Client: The target is ribonuclease VapC from a Chloroflexia bacterium: MTDEIAFIDSNVLIYHLVQPDHPHSAPSTALLARVRAGKERAYLASTVIAECAFVCARVYGTDNRHIASALQEILSYSGVRTDHPEALVAALDLWGTQGPLSFADCFHLALAKQLGMTRIYTFDRKMDCYPGVERIEPR

The starting minibinder is: SRSERLAERKQDLADMGIDPNKIEAFLKAYLEGPEAFAKQLEEIIKAAEKQGVSRMELFSALDDVLDEHEKELNN

Structure prediction before any mutation:
């Protein structure tokens, strides 16, 4: 029998982070504690991180810096795997300390930079406000 | 104009296959508090999944429409 990795849905992270009085919070925290210890293996997809960031910030009004710090800590757990670990950490840094960009924009920026790209085709003018990135509007 | 920018951001969501009535309910629920907002967000996520829309793209579009909605409310 192979030791399998399990997908963790965004609601587990959300119950843990911003809903401490919900009956699902304690089981979610317990699961994450086992994942932190390496006793269970979990996959945290970039799309799950994006949903968690959006919900915690927009629905629960939690400060981006606090959400980013908590998610970076969870991504560091020994039982966690993810599709873009370096880009996710960099995106959370940018999103937590910078102004108007959505998490998704921060992630695309971080991924482009990780891949050695400094030119981004987009219609989104908010990309202009970050140094080291040349926004190019398609013609 | 500000109303044209908001309409364009709503159209971006409609182009993903999100029912315009759900988009309006989502924006209204944003002002009503976290339970109402979370419920309408679940409806939009479900609709986007049915259309095969990337969650990364969806949340970017939702952030954009909320940003324009907030600008209209504050001016």
């Amino acid at each position: 029998m192979t030791d399998e990795i399990a997908f963790i849905d965004s609601n587990v992270l959300i119950y843990h982070l911003v809903q401490p009085d919900h009956p699902h919070s304690a089981p979610s925290t317990a699961l994450l504690a086992r994942v932190r210890a390496g006793k269970e293996r979990a996959y945290l997809a970039s799309t799950v991180i994006a949903e968690c960031a959006f919900v915690c910030a927009r629905v629960y009004g939690t400060d981006n810096r606090h959400i980013a710090s908590a998610l970076q800590e969870i991504l560091s757990y020994s039982g966690v795997r993810t599709d873009h670990p370096e880009a996710l950490v960099a995106a959370l840094d940018l999103w937590g300390t910078q102004g108007p960009l959505s998490f998704a924009d921060c992630f695309h920026l971080a991924l482009a930079k990780q891949l050695g790209m400094t030119r981004i085709y987009t219609f989104d003018r908010k990309m202009d406000c970050y140094p080291g990135v040349e926004r190019i509007e398609p013609r | 104009s500000r109303s044209e920018r908001l309409a364009e951001r709503k159209q971006d969501l409609a182009d993903m296959g999100i029912d315009p009535n759900k988009i309006e309910a989502f924006l209204k629920a944003y002002l009503e508090g976290p339970e109402a907002f979370a419920k309408q967000l679940e409806e939009i996520i479900k609709a986007a999944e049915k259309q095969g829309v990337s969650r990364m793209e969806l949340f970017s579009a939702l952030d954009d429409v909320l940003d324009e909605h907030e600008k209209e409310l504050n001016n």

Consultant: All structures and binding effects here are computed estimates that would need confirming by experiment.

Client: Is the binder's L66N mutant predicted to bind less well than the starting design, our reference?

Consultant: Yes, far weaker binding is predicted. L66, on binder helix 4, rests against the target's F54 and R58. The mutant cannot be placed reliably on the target, so its contacts are unknown. Polar asparagine is probably a poor partner for an aromatic ring and the hydrocarbon stem of an arginine.

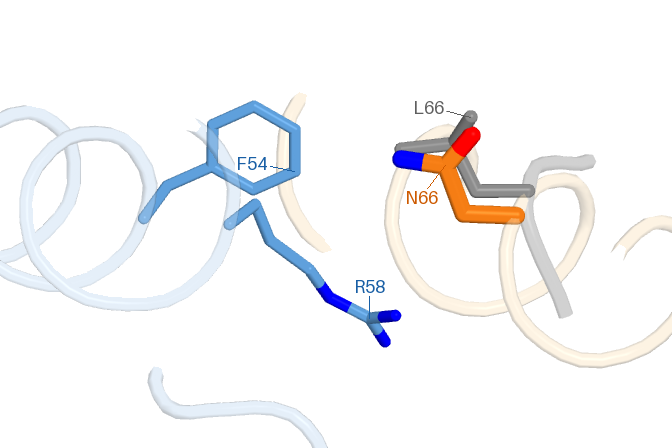
L66N beside target F54 and R58, with the old side chain gray, the new one orange and target residues blue. These views use one predicted model apiece and draw its polar contacts as dashes; some don't hold up in repeat predictions, and the text doesn't count them.

Client: Would L41I/M56K hurt the binder's grip on the target?

Consultant: Yes, it is predicted to weaken binding greatly. In the reference, binder L41 meets target F54, while M56 nestles among target S46, T47, A50, A104 and F107. Again, no dependable bound structure emerges. Burying a lysine in that uncharged pocket could be costly, but the two replacements cannot be judged separately.

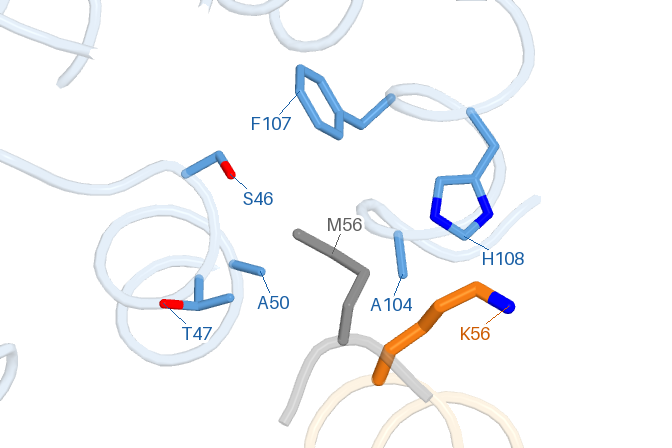
M56K among target S46, T47, A50, A104, F107 and H108.

Client: Does R55M cost us anything in binding?

Consultant: No, it gains predicted binding and becomes the reference. On helix 4, R55 forms a salt bridge with target E51, whereas methionine only grazes target T47. Nearby, binder F59 gains contact with target A50, and S60 a hydrogen bond to target D105. Removing arginine's broad head may let the helix settle better.

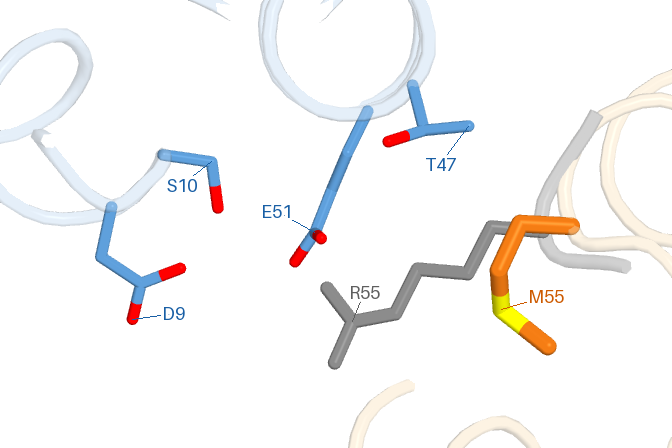
R55M near target D9, S10, T47 and E51.

Client: Would M56I be expected to bind less well than this new reference?

Consultant: Yes, much weaker binding is expected. Isoleucine keeps methionine's contacts with target A104, F107 and H108 and adds T47, but loses S46 and A50. Both residues are hydrophobic, so the pocket seems to need the reach and flexibility of an unbranched chain.

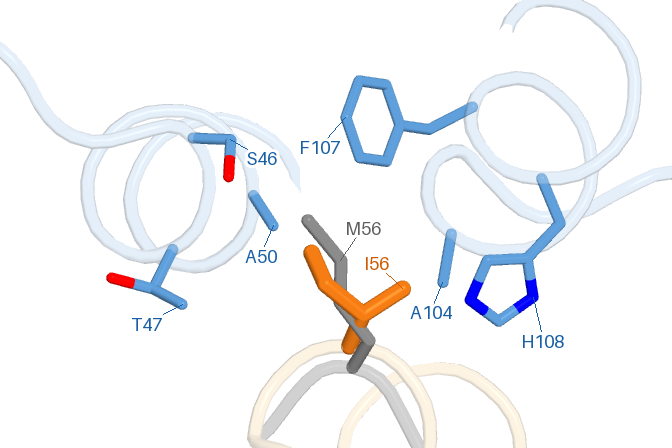
M56I among target S46, T47, A50, A104, F107 and H108.

Client: Would L41F hurt the binder's grip?

Consultant: No, modelled binding holds steady, and the reference keeps leucine. From helix 3, phenylalanine reaches target E51 and V55 as well as F54. However, binder F59 loses contact with target F54, and D67 loses its salt bridge to target K126. The gains and losses may cancel.

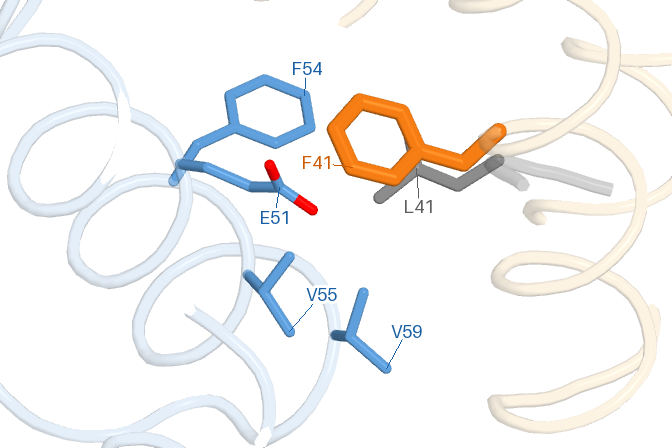
L41F beside target E51, F54, V55 and V59.

Client: Does S60Q/D63Y cost us any binding?

Consultant: Yes, a great deal of predicted binding is lost. Binder Q60 preserves the hydrogen bond to target D105 and also presses against it. Y63, likewise on helix 4, lies against target F54, R58 and S102, but cannot form aspartate's salt bridge with R58. That loss or crowding by two larger side chains could be responsible.

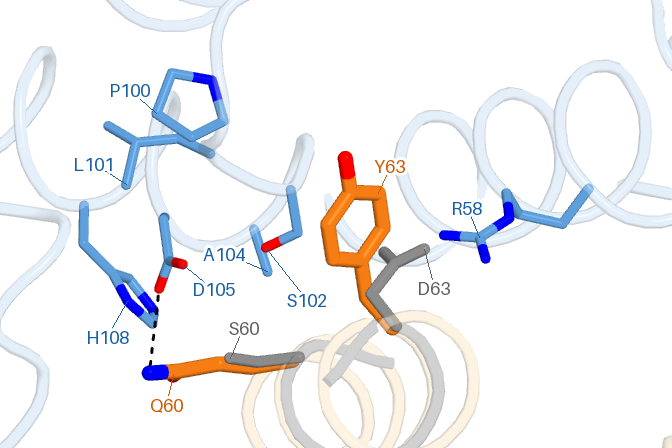
S60Q/D63Y near target R58, S102 and D105.

Client: Is F37I/E57D predicted to bind less well than the reference?

Consultant: No, better binding is predicted, and both replacements enter the reference. On helix 3, I37 keeps phenylalanine's contact with target V59 but gives up R58. Binder position 57 only brushes target H108 with either side chain. Elsewhere, binder Y30 gains a hydrogen bond to the backbone of target R58, and I45 now meets target E51. This suggests a small shift in fit, though neither replacement can be credited alone.

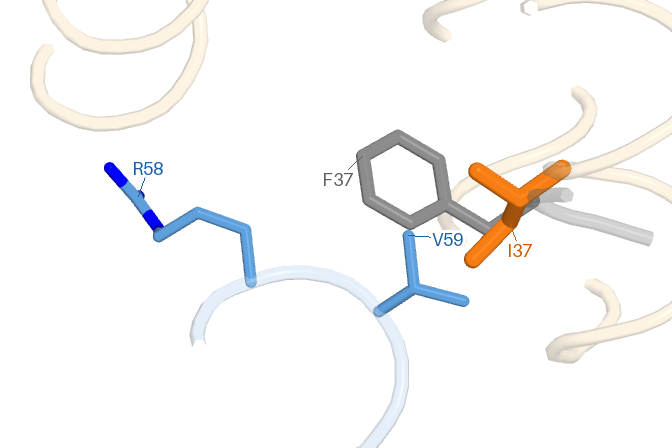
F37I beside target R58 and V59.

Client: Would R2P loosen the binder's hold?

Consultant: No, binding is predicted to stay level, so R2 remains. Neither residue at this helix 1 position makes lasting contact with the target. Binder Y30 loses its hydrogen bond to target R58, which suggests that bond is dispensable.

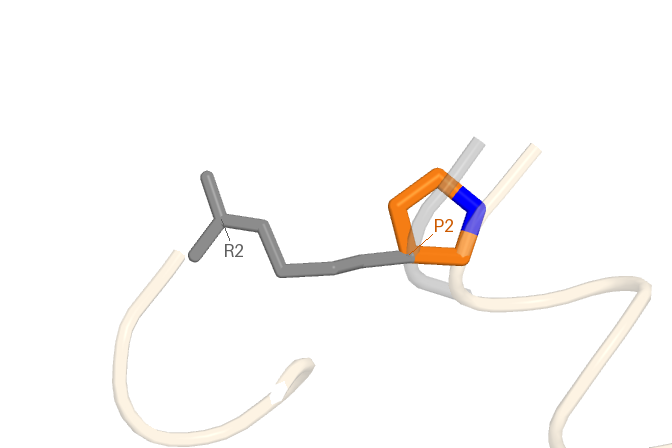
R2P, with no target residue close enough to draw.

Client: Does D67W cost us anything?

Consultant: Yes, computed binding falls. D67 on helix 4 forms a salt bridge with target R58, which tryptophan hardly reaches. The large ring apparently supplies too little packing to repay the lost charge pairing.

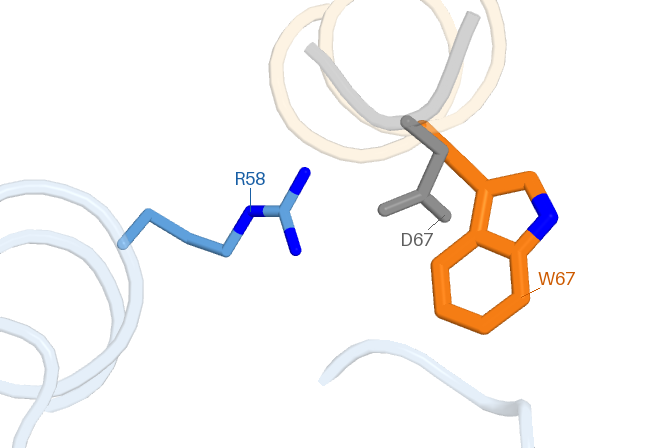
D67W beside target R58.

Client: Would M55S be expected to bind less well than the reference?

Consultant: No, comparable binding is expected, and M55 stays. Serine touches target T47 as methionine now does, although binder Y30 and D63 lose their backbone-mediated hydrogen bonds with target R58. A long hydrophobic side chain seems unnecessary here.

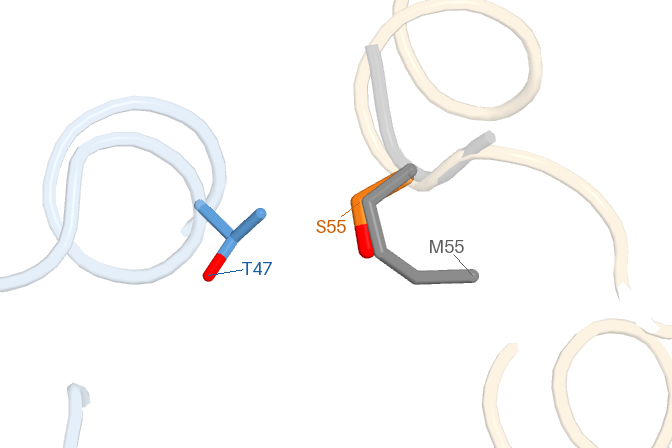
M55S beside target T47.

Client: Would M55K hurt the grip?

Consultant: No, predicted binding holds steady, leaving the reference unchanged. Lysine keeps the contact with target T47 and forms a salt bridge to E51, while binder Y30 and I45 lose their target contacts. Since methionine, serine and lysine fare alike, the earlier gain probably reflects removing arginine in particular, more than removing positive charge.

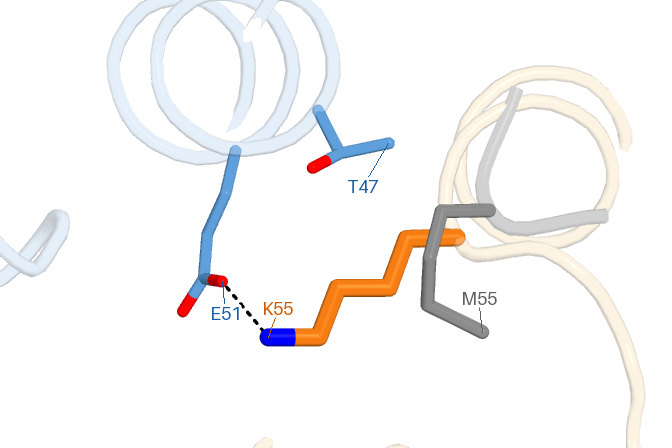
M55K beside target T47 and E51.

Client: Does M56H/E70Q cost us any binding?

Consultant: Yes, the predicted loss is large. Histidine contacts target S46, T47 and F107 but lets go of A50, A104 and H108. Binder Q70 merely skims target R58, where glutamate makes a salt bridge. Binder I45 also parts from target E51, and D63 loses its backbone hydrogen bond with R58. A poorly filled pocket would fit the other M56 mutants, but E70Q may contribute.

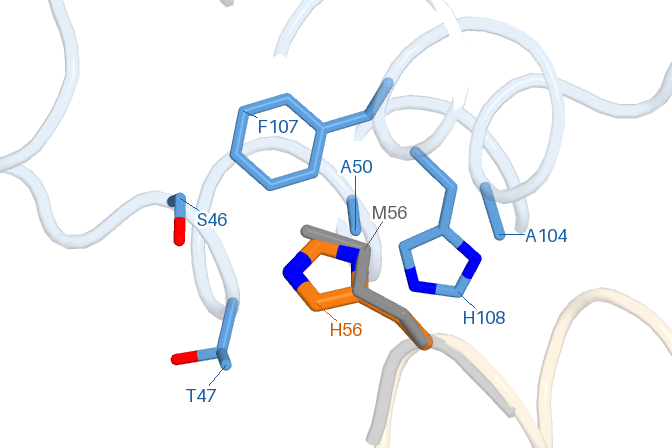
M56H among target S46, T47, A50, A104, F107 and H108.

Client: Is Y30E/L66F predicted to bind less well?

Consultant: Yes, weaker binding is predicted. On helix 2, E30 loses tyrosine's hydrogen bond to the target R58 backbone and finds no stable partner on the target. Binder F66 still touches R58 but leaves target F54, which binder F26 now contacts. Other mutants shed the Y30 bond harmlessly, which points toward L66F, although the new charge at position 30 could also matter.

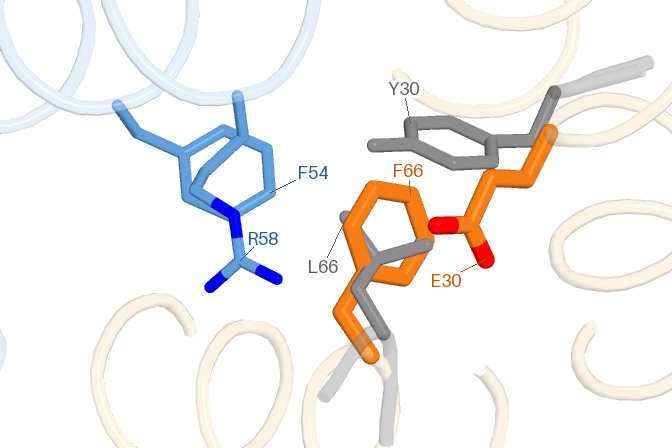
Y30E/L66F near target F54 and R58.

Client: Would A38L hurt the binder's grip?

Consultant: No, it is predicted to improve it, and L38 joins the reference. Alanine at this helix 3 position has no consistent target contact, while leucine reaches target V55, V59 and Y60. It likely buries a hydrophobic patch that alanine is too short to cover.

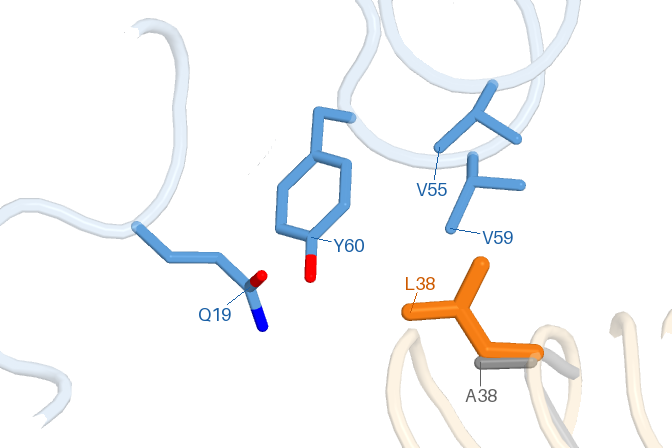
A38L near target Q19, V55, V59 and Y60.

Client: Does F59L/D63N cost us anything?

Consultant: No cost is predicted; binding holds, and the reference stays. Binder L59 retains target A50 and F54 but loses E51. N63 exchanges the salt bridge to target R58 for a hydrogen bond, keeps the backbone bond and the S102 contact, and loses F54. A compact polar residue may therefore suffice at 63, at least in this pairing.

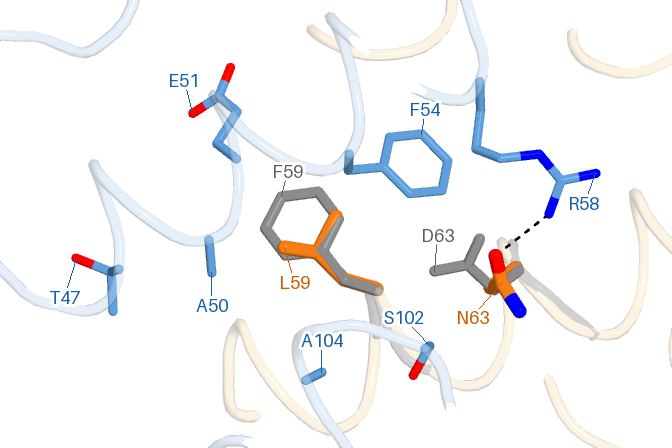
F59L/D63N near target A50, E51, F54, R58 and S102.

Client: Would M56Q be expected to bind less well than the reference?

Consultant: Yes, far weaker binding is expected. Glutamine retains target F107 and H108 but loses S46, A50 and A104. It is unbranched and close to methionine in length, so its polar tip is the likely mismatch with this largely nonpolar pocket.

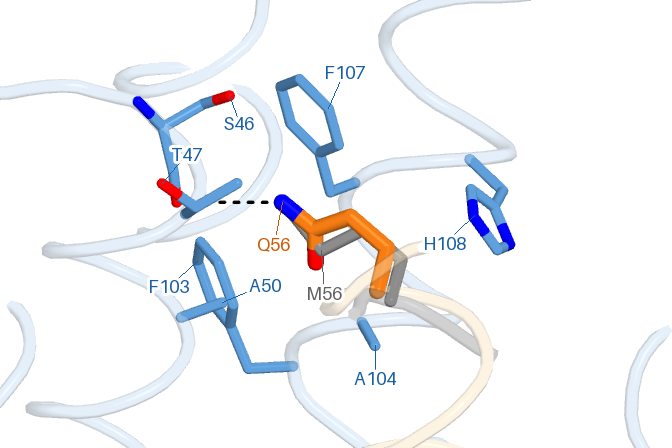
M56Q among target S46, A50, A104, F107 and H108.

Client: Would I45L weaken the binder's hold?

Consultant: No, modelled binding is about the same, so I45 stays. Either side chain leans on target E51 from helix 3, and the position of the branch appears to matter little.

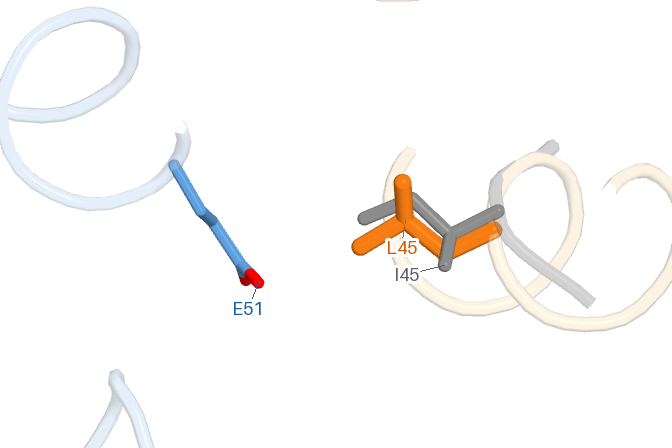
I45L beside target E51.

Client: Does I45Y cost us any binding?

Consultant: No, predicted binding holds, and the reference again keeps isoleucine. Tyrosine maintains the contact with target E51 and adds a hydrogen bond to it. That bond may do little more than replace those both groups would make with water.

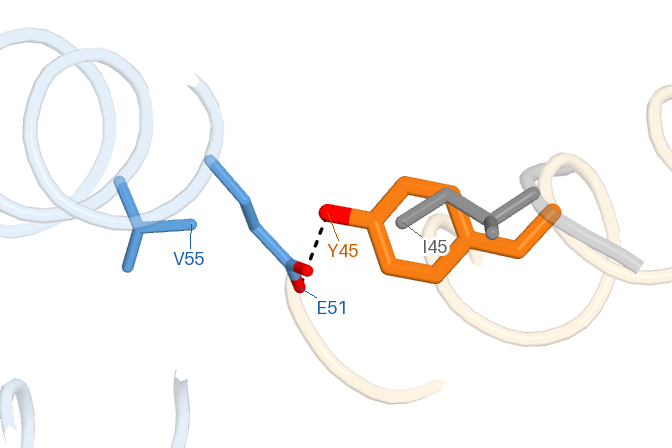
I45Y near target E51 and V55.

Client: Which design comes out best overall?

Consultant: The one carrying F37I/A38L/R55M/E57D. It is predicted to bind far better than the start, and its interface is modelled with confidence.

Its sequence is: SRSERLAERKQDLADMGIDPNKIEAFLKAYLEGPEAILKQLEEIIKAAEKQGVSMMDLFSALDDVLDEHEKELNN

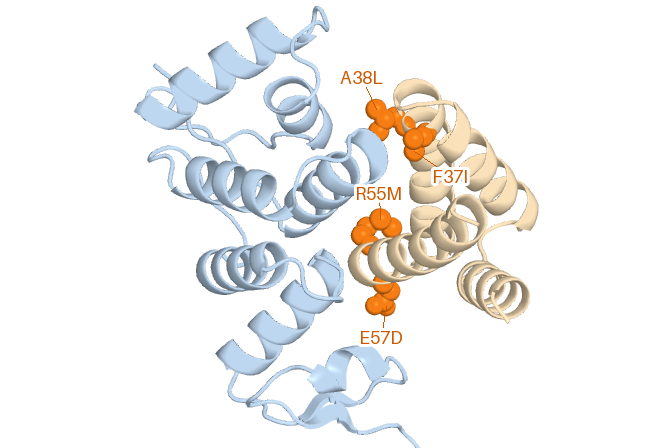
The final complex, with the target pale blue, the binder pale orange and side chains that differ from the start as orange spheres.

Client: What does this target want from a binder?

Consultant: The predictions most clearly favor methionine at binder position 56, reaching among target S46, A50, A104, F107 and H108. Every mutant with a branched, polar or charged residue there fares far worse. They also favor hydrophobic cover from helices 3 and 4: L38 over target V55, V59 and Y60, with I37 alongside, and L41, F59, L62 and L66 around target F54. Positions 41 and 59 tolerate phenylalanine and leucine respectively, whereas 66 is best left as leucine.

Around target R58, the predictions favor the binder's acidic D63, D67 and E70, with asparagine apparently acceptable at 63. Only D67 is probed on its own, but the mutants with large aromatics at 63 or 67 both lose predicted binding, so such rings are best avoided. Binder positions 45 and 55 are more permissive, apart from arginine at 55, and adding a salt bridge or hydrogen bond from them to target E51 brings no predicted gain.